# Antibody variants against a DOD-type homing endonuclease domain protein

The target is a DOD-type homing endonuclease domain-containing protein from Actinomycetes, and the sequence used may be a single domain of it. The site is mostly helical, with adjoining loops, and mixes charged and hydrophobic side chains.

Target sequence: MFPQHGPGRKHLRKIELTDWQREIVAKYPEQLLRGLFHSDGCRFVNWASKPGRDKRYYYVRYLFSNKSDDIRNILTDALDLLGIAWRRPRWDHIAVSRKDAVGVLDGFVGPKS

Starting antibody Fv: VH: QVQLQESGPGLVKPSETLSLTCTVSGFLVSDHAWHWVRQAPGKGLEWLGVILRYGNTYYNTPFTSRLTISVDTSKNQFSLKLSSVTAADTAVYYCARQDNTAFDHWGQGTLVTVSS VL: EIVLTQSPDFQSVTPKEKVTITCRASQSIGTVLHWYQQKPDQSPKLLIKHASELASGIPSRFSGSGSGTDFTLTINSLEAEDAATYYCQQLKRLPITFGQGTKLEIK

Folding the sequences together gives this model.
């Protein structure tokens, strides 16, 4: 029995999706992403500034947080199939920050709080 | 320069396994989704399957029982095995890179003939 | 499965004329429709992405339009080198599907 929680990472082991999980990713990737981001994710407005400047640069990102390897894998498979760039800032987080990738998500997830 | 190159035997006997390798240069195989597409002589393009960045595979329905796609990150390659081949599997086989939702890079293709 | 139906299957055309090829999807795919050109004995080459965006290095005589279920590839002034088979492709849903192809020949 493999642990389903804790601070450890499972990057060295392939995660096996079930047939029904694969079916959902294959047939309904946008609806899947909409549901996952609405349930366990959020859309942020962040900012950054350049050294020696007062001006702030605002940008949007999506963040998804879930401790289940299967659910994160479903998310990243759907993102990959739709050509949406993502990063893994933490073991249980998936982030979408590139302007073009955020734009694609906005088209079906929506900018709702 | 991104280049994809298919390699493998050009002749395979019926009932045996067709095995092909796509060697990738210019990109890390771990950074993209990779597809196999085939084309029977004089026919159109047929999608076989994909391997995604974390190693999950998705296969076209007719091939789910016979097709295996795998990746070897140490050699920067991905591979196709198609078991129990028949003459209907004679085709040019292409590997392709997914960029967004399109295939922006294709291998040159390799003809595989299934014959006694 | 999303079926892509191209029209016509074959067209013999005169150089410098306008050529129109259509692709119809069996269900809406938004703009997730791409066009490829395949010359004899060559690999497919990406021509148009997302229904209307020219791929890198593609001449401006090529254009694409459409959304939903009806898509069009246009060659505004056909050149001899454009003799090829053209395929549409979708990745809105797996399995990925291609149209059956449209073969263009020069008169």
């Amino acid at each position: 029995m493999f642990p389903q929680h804790g601070p450890g990472r499972k990057h060295l082991r392939k995660i096996e999706l079930t047939d029904w999980q694969r079916e959902i990713v294959a047939k309904y990737p946008e609806q899947l992403l909409r549901g996952l981001f609405h349930s366990d994710g959020c859309r942020f407005v962040n900012w950054a500034s350049k050294p020696g400047r007062d001006k702030r640069y605002y940008y949007v990102r999506y963040l998804f947080s879930n401790k289940s390897d299967d659910i994160r894998n479903i998310l990243t498979d759907a993102l990959d199939l739709l050509g949406i760039a993502w990063r893994r800032p933490r073991w249980d987080h998936i982030a979408v920050s590139r302007k073009d990738a955020v734009g694609v998500l906005d088209g079906f997830v929506g900018p709702k709080s | 320069q991104v280049q994809l190159q298919e390699s493998g035997p050009g002749l395979v006997k019926p009932s045996e396994t067709l095995s092909l390798t796509c060697t990738v240069s210019g990109f890390l195989v771990s950074d993209h989704a990779w597809h196999w597409v085939r084309q029977a002589p004089g026919k159109g393009l047929e999608w076989l399957g994909v391997i995604l960045r974390y190693g999950n595979t998705y296969y076209n329905t007719p091939f789910t029982s016979r097709l295996t796609i795998s990746v070897d990150t140490s050699k920067n390659q991905f591979s196709l095995k198609l078991s129990s081949v028949t003459a209907a599997d004679t085709a040019v086989y292409y590997c392709a890179r997914q960029d967004n939702t399109a295939f922006d890079h294709w291998g040159q293709g390799t003809l595989v003939t299934v014959s006694s | 499965e999303i079926v892509l139906t191209q029209s016509p299957d074959f067209q013999s055309v005169t150089p410098k004329e306008k050529v129109t090829i259509t692709c119809r999807a069996s269900q809406s795919i938004g703009t997730v429709l791409h066009w490829y050109q395949q010359k004899p004995d060559q690999s497919p080459k990406l021509l148009i992405k997302h229904a209307s965006e020219l791929a890198s290095g593609i001449p401006s005589r090529f254009s694409g339009s459409g959304s939903g279920t009806d898509f069009t590839l246009t060659i505004n002034s056909l050149e001899a080198e454009d003799a090829a088979t053209y395929y549409c492709q979708q990745l809105k849903r797996l399995p990925i599907t291609f149209g059956q192809g449209t073969k263009l020949e020069i008169k």

All structures and binding outcomes here come from computed models of the complex, not from measurement. Numbering runs sequentially along each chain. Antibody residues are labelled heavy or light, and the rest belong to the target. Each round mutates the parent sequence, meaning the best design so far.

## Round 1: heavy Q98D/N100D

Heavy Q98D/N100D is predicted to destabilize the complex severely. In the parent's CDR-H3, heavy Q98 hydrogen-bonds to the backbone of target D80 and heavy N100 lies against G83. The variant cannot be placed reliably on the target. Added negative charge near D80 is a plausible cause, though the two mutations cannot be separated.

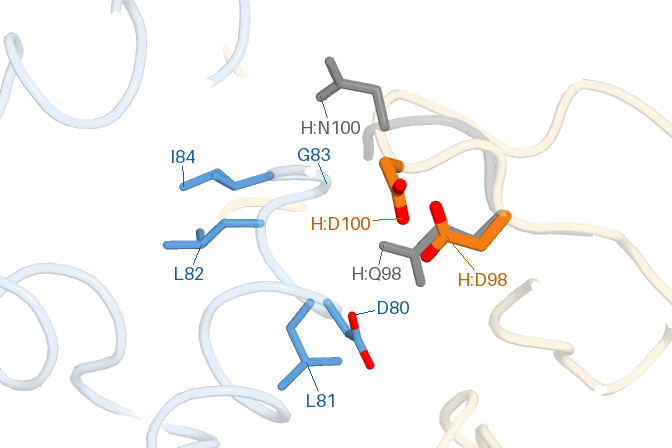
Heavy Q98D/N100D laid onto the parent's pose, with old side chains gray, new ones orange, and target D80, L81, L82, G83 and I84 blue. Dashes in these pictures mark polar contacts in a single prediction; the description keeps to bonds found in a majority of the models.

## Round 2: heavy N100H

The heavy N100H variant is expected to be a much weaker binder. Histidine meets target A85 instead of G83, and the antibody shifts. Heavy R53 gains a salt bridge to D77, but heavy Y54 leaves W86 and heavy N56 loses L17 and its hydrogen bond to D77. The ring may be too bulky for the asparagine's place.

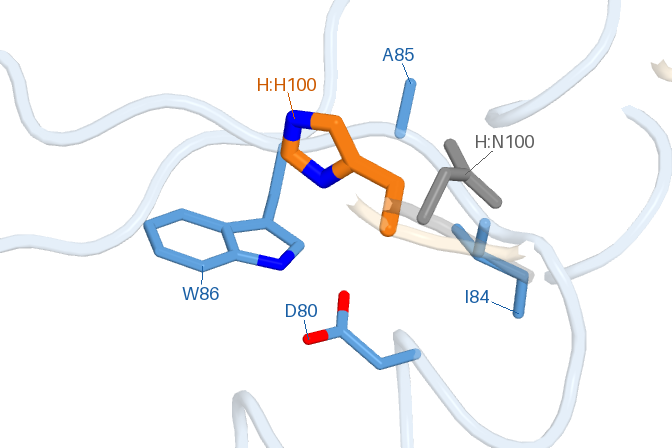
Heavy N100H near target D80, I84, A85 and W86, with the parent laid onto the new pose.

## Round 3: light L94P

Light L94P, in CDR-L3, is predicted to be harmless but no help. Leucine touches target A26 and L81 and makes a backbone hydrogen bond with A26. Proline, which has no amide hydrogen, keeps only L81. The antibody also sits differently, so this says little about the value of that bond.

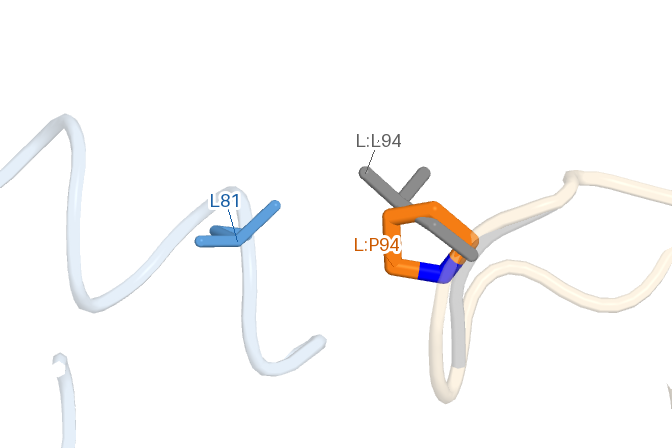
Light L94P beside target L81, with the parent laid onto the new pose.

## Round 4: light R93W

Predicted binding is essentially unchanged by light R93W. Arginine hydrogen-bonds to the target K27 backbone, rests on K27 and P29, and pairs with E30. Tryptophan retains just P29, suggesting that those polar contacts contribute little net stability.

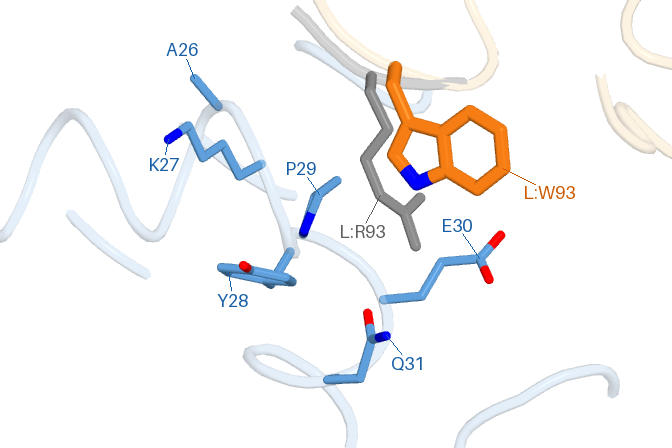
Light R93W beside the target stretch from A26 to Q31.

## Round 5: heavy Y58R/light R93Y

Heavy Y58R/light R93Y is also predicted to be neutral. In CDR-H2, heavy Y58 contacts target R22, V25 and D77, whereas the arginine lies against A26 and L81 and bonds to the A26 backbone. Light Y93 finds no lasting partner. The pose differs, so the new arrangement may offset the losses.

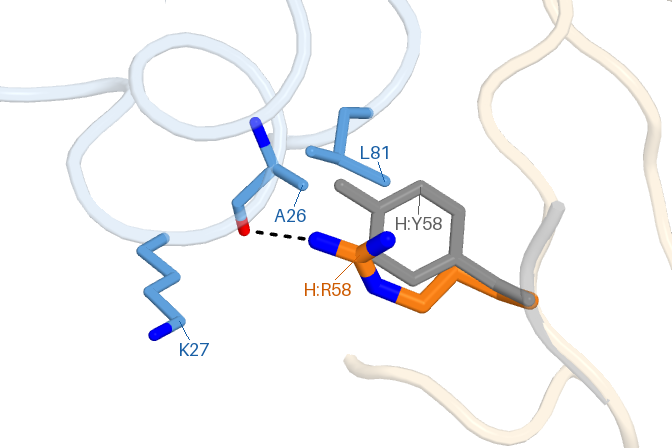
Heavy Y58R near target A26, K27 and L81, with the parent laid onto the new pose.

## Round 6: heavy N56E/Y58T

Heavy N56E/Y58T is predicted to be very harmful. Both original side chains hydrogen-bond to target D77, and the variant has no dependable binding geometry. Glutamate probably repels D77, while threonine may be too short to cover R22 and V25. Either could account for the loss.

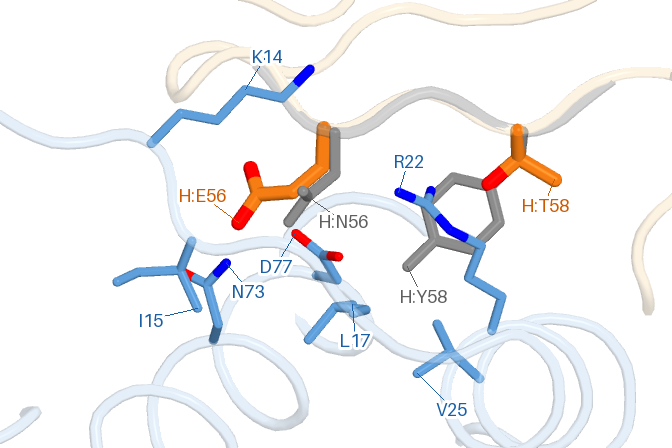
Heavy N56E/Y58T laid onto the parent's pose, near target L17, R22, V25 and D77.

## Round 7: heavy T57D

With heavy T57D, the complex is expected to be about as stable as before. The backbone hydrogen bond to target R22 survives, and aspartate adds a salt bridge to the same residue. That pairing may only repay the cost of stripping water from the charges.

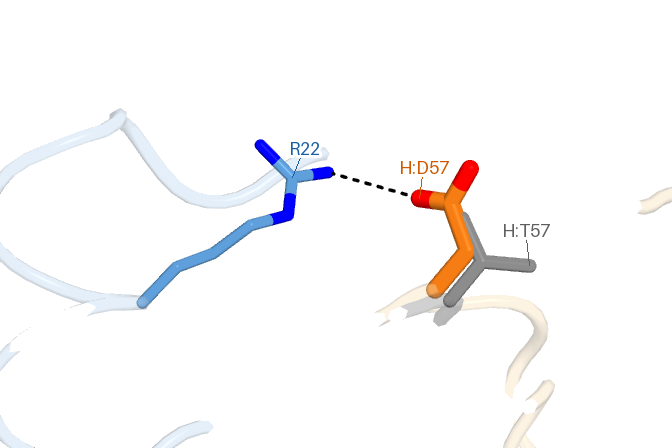
Heavy T57D beside target R22.

## Round 8: heavy L52I/light L91F

Heavy L52I/light L91F is expected to be a weaker binder. Heavy L52 contacts target D77 and L81, but isoleucine keeps only D77. At light 91, phenylalanine settles against L81, which leucine only grazed. Heavy Y58 also reaches L81, and heavy R53 pairs with D80, so the contacts do not readily explain the decline. The starting design remains the parent sequence.

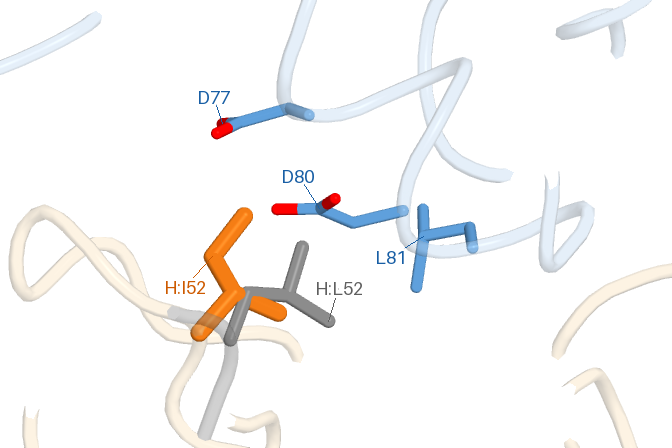
Heavy L52I beside target D77, D80 and L81.

## Round 9: heavy Y54R/T101Q

Heavy Y54R/T101Q is predicted to stabilize the complex and becomes the parent sequence. Heavy Y54 rested on target T76 and W86. Arginine instead forms a salt bridge with D77, lies along N73 and hydrogen-bonds to the I15 backbone. Heavy Q101 keeps threonine's contact with L82, adds a backbone hydrogen bond to it and reaches V104.

Nearby, heavy D99 pairs with target R98 and heavy N100 bonds to the G83 backbone, although heavy N56 and heavy Y58 give up some contacts. Charge complementarity and a better seated CDR-H3 could both contribute.

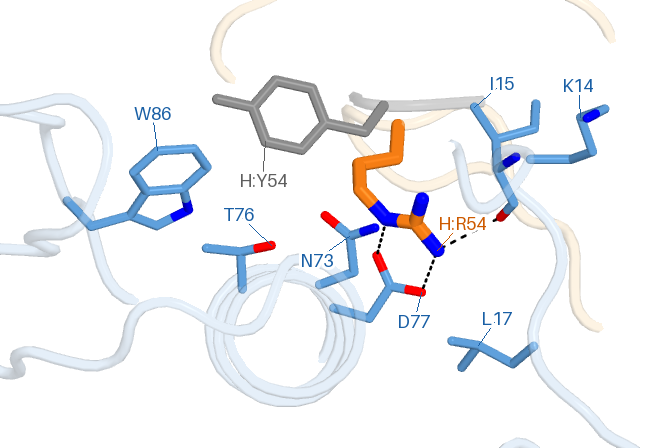
Heavy Y54R among target I15, N73, T76, D77 and W86.

## Round 10: heavy Q101L

Heavy Q101L is predicted to be helpful and is carried forward. The contacts are the same: a backbone hydrogen bond with target L82 and packing against L82 and V104. Both partners are hydrophobic, so leucine probably suits them better than a polar amide does.

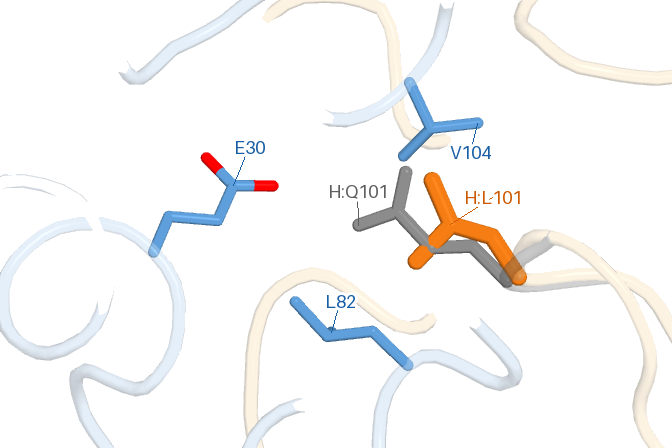
Heavy Q101L near target E30, L82 and V104.

## Round 11: heavy R54K/light R93N

A much weaker binder is expected from heavy R54K/light R93N. Lysine keeps the salt bridge to target D77 but loses the I15 backbone, bonding to N73 and T76 and leaning on W86. Light N93 holds K27 but drops the Y28 contact that arginine makes in this parent. Heavy R53 and heavy Y58 also lose hydrogen bonds. Arginine's reach to I15 may matter, but the pair does not isolate it.

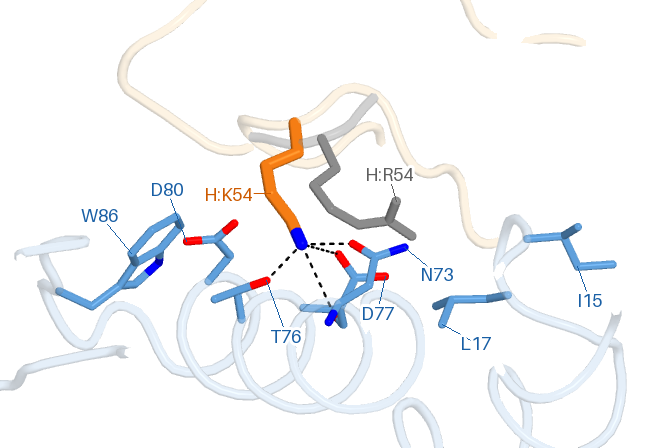
Heavy R54K among target I15, N73, T76, D77 and W86.

## Round 12: heavy R53L

Heavy R53L is predicted to destabilize the complex greatly. Arginine lies against target D80 and W86, with a backbone hydrogen bond to D80. Leucine keeps only the D80 packing, and heavy Q98 slips off L82. A long, positive side chain likely suits this combination of a carboxylate and an aromatic ring.

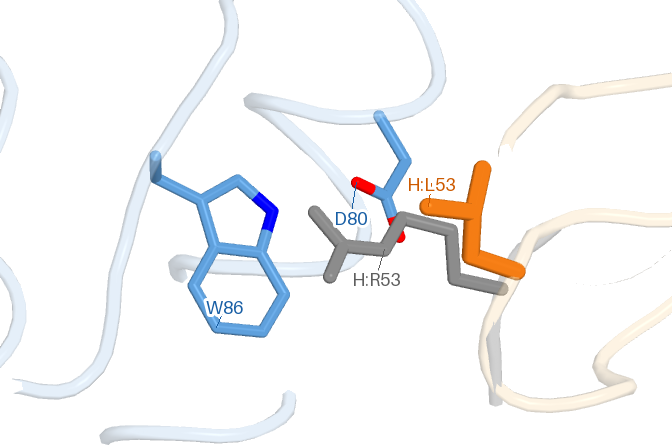
Heavy R53L beside target D80 and W86.

## Round 13: light R93Q

Light R93Q is predicted to be harmless, and the parent sequence stays. Glutamine still touches target K27 but gives up its backbone hydrogen bond and the Y28 contact. This tolerance hints that heavy R54K drove the loss in round 11, though light R93N is untested alone.

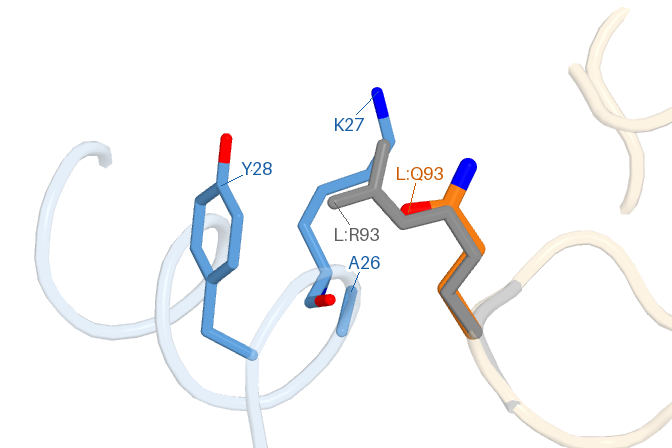
Light R93Q beside target A26, K27 and Y28.

## Round 14: heavy D99E

Heavy D99E makes no appreciable difference to predicted stability and is not kept. Either acid pairs with target R98 while sitting close to the like charge of target D100, so the extra length apparently leaves that balance intact.

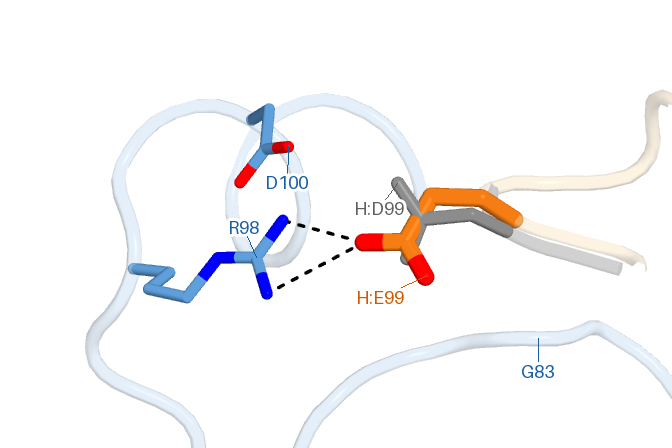
Heavy D99E near target G83, R98 and D100.

## Round 15: light L91P

Light L91P is predicted to be harmful. Both residues merely brush target L82, but light R93 loses its packing against K27 and light L94 its backbone bond with A26. Proline probably distorts CDR-L3, with the cost falling on its neighbours.

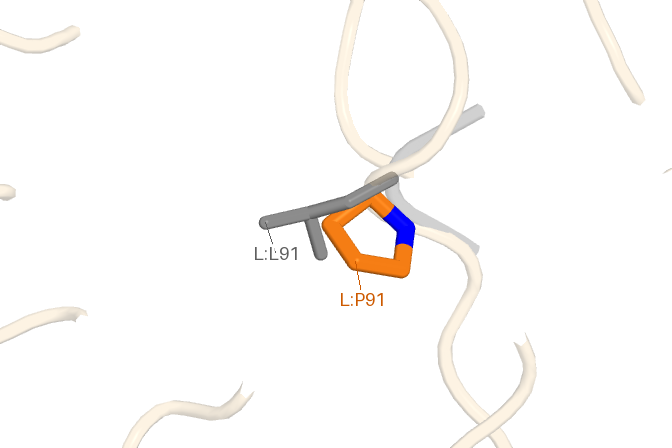
Light L91P, with no target residue close enough to be drawn.

## Round 16: heavy Q98V

The heavy Q98V variant is expected to be a stronger binder and is kept. In the parent, glutamine bonds to the target L81 backbone and contacts L82 and G83, all of which valine only skims. Light L91 now rests against L82, while heavy L101 loses V104. The contacts do not clearly explain the gain, though a small nonpolar residue may be easier to bury here.

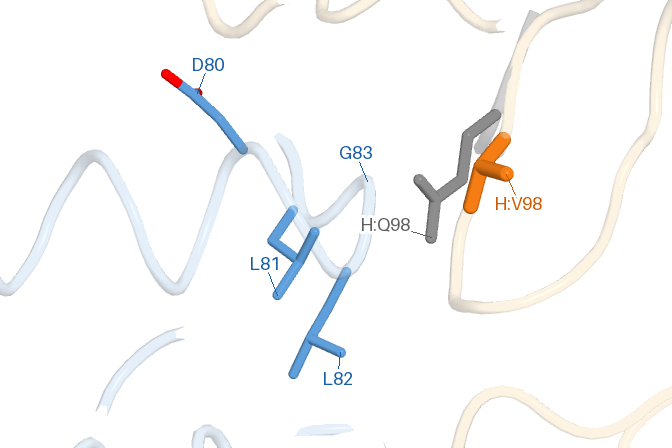
Heavy Q98V beside target D80, L81, L82 and G83.

## Heavy Y54R/Q98V/T101L

The best design of the series carries heavy Y54R/Q98V/T101L with an unchanged light chain. It is expected to be a much stronger binder than the start, and its interface is modelled with confidence.

Final sequence: VH: QVQLQESGPGLVKPSETLSLTCTVSGFLVSDHAWHWVRQAPGKGLEWLGVILRRGNTYYNTPFTSRLTISVDTSKNQFSLKLSSVTAADTAVYYCARVDNLAFDHWGQGTLVTVSS VL: EIVLTQSPDFQSVTPKEKVTITCRASQSIGTVLHWYQQKPDQSPKLLIKHASELASGIPSRFSGSGSGTDFTLTINSLEAEDAATYYCQQLKRLPITFGQGTKLEIK

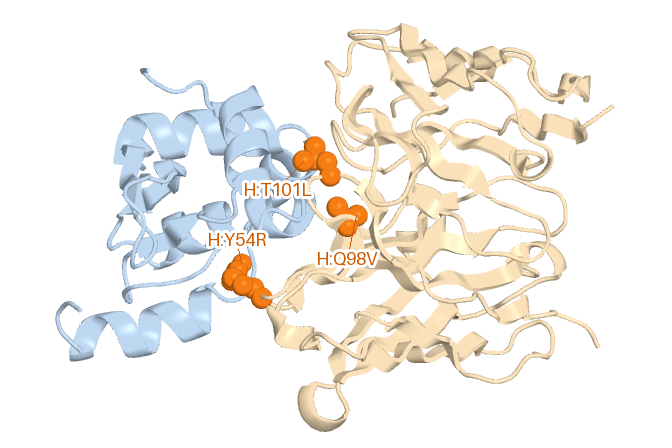
The whole final complex, with the target pale blue, the antibody pale orange and the side chains of heavy Y54R/Q98V/T101L as orange spheres.

## What this target wants

The predictions favor a positively charged CDR-H2 facing target D77 and D80. Arginine is preferred at heavy 53 and, on evidence from paired mutations, at heavy 54. Around them, heavy L52 covers L81, heavy N56 offers D77 a neutral hydrogen bond, and heavy Y58 lies across R22, V25 and A26.

Near target L82, they favor aliphatic side chains: valine at heavy 98 and leucine at heavy 101 and light 91. Heavy N100 and heavy L101 pair with the target backbone, and either acid serves at heavy 99. Light K92 pairs with E30 but is untested, while light 93 accepts varied side chains.

The models disfavor histidine at heavy 100, leucine at heavy 53 and proline at light 91. The combinations that bring acids to heavy 56 or to heavy 98 and 100 also fare poorly, as do heavy L52I/light L91F and heavy R54K/light R93N. An extra polar contact alone does not ensure better predicted binding.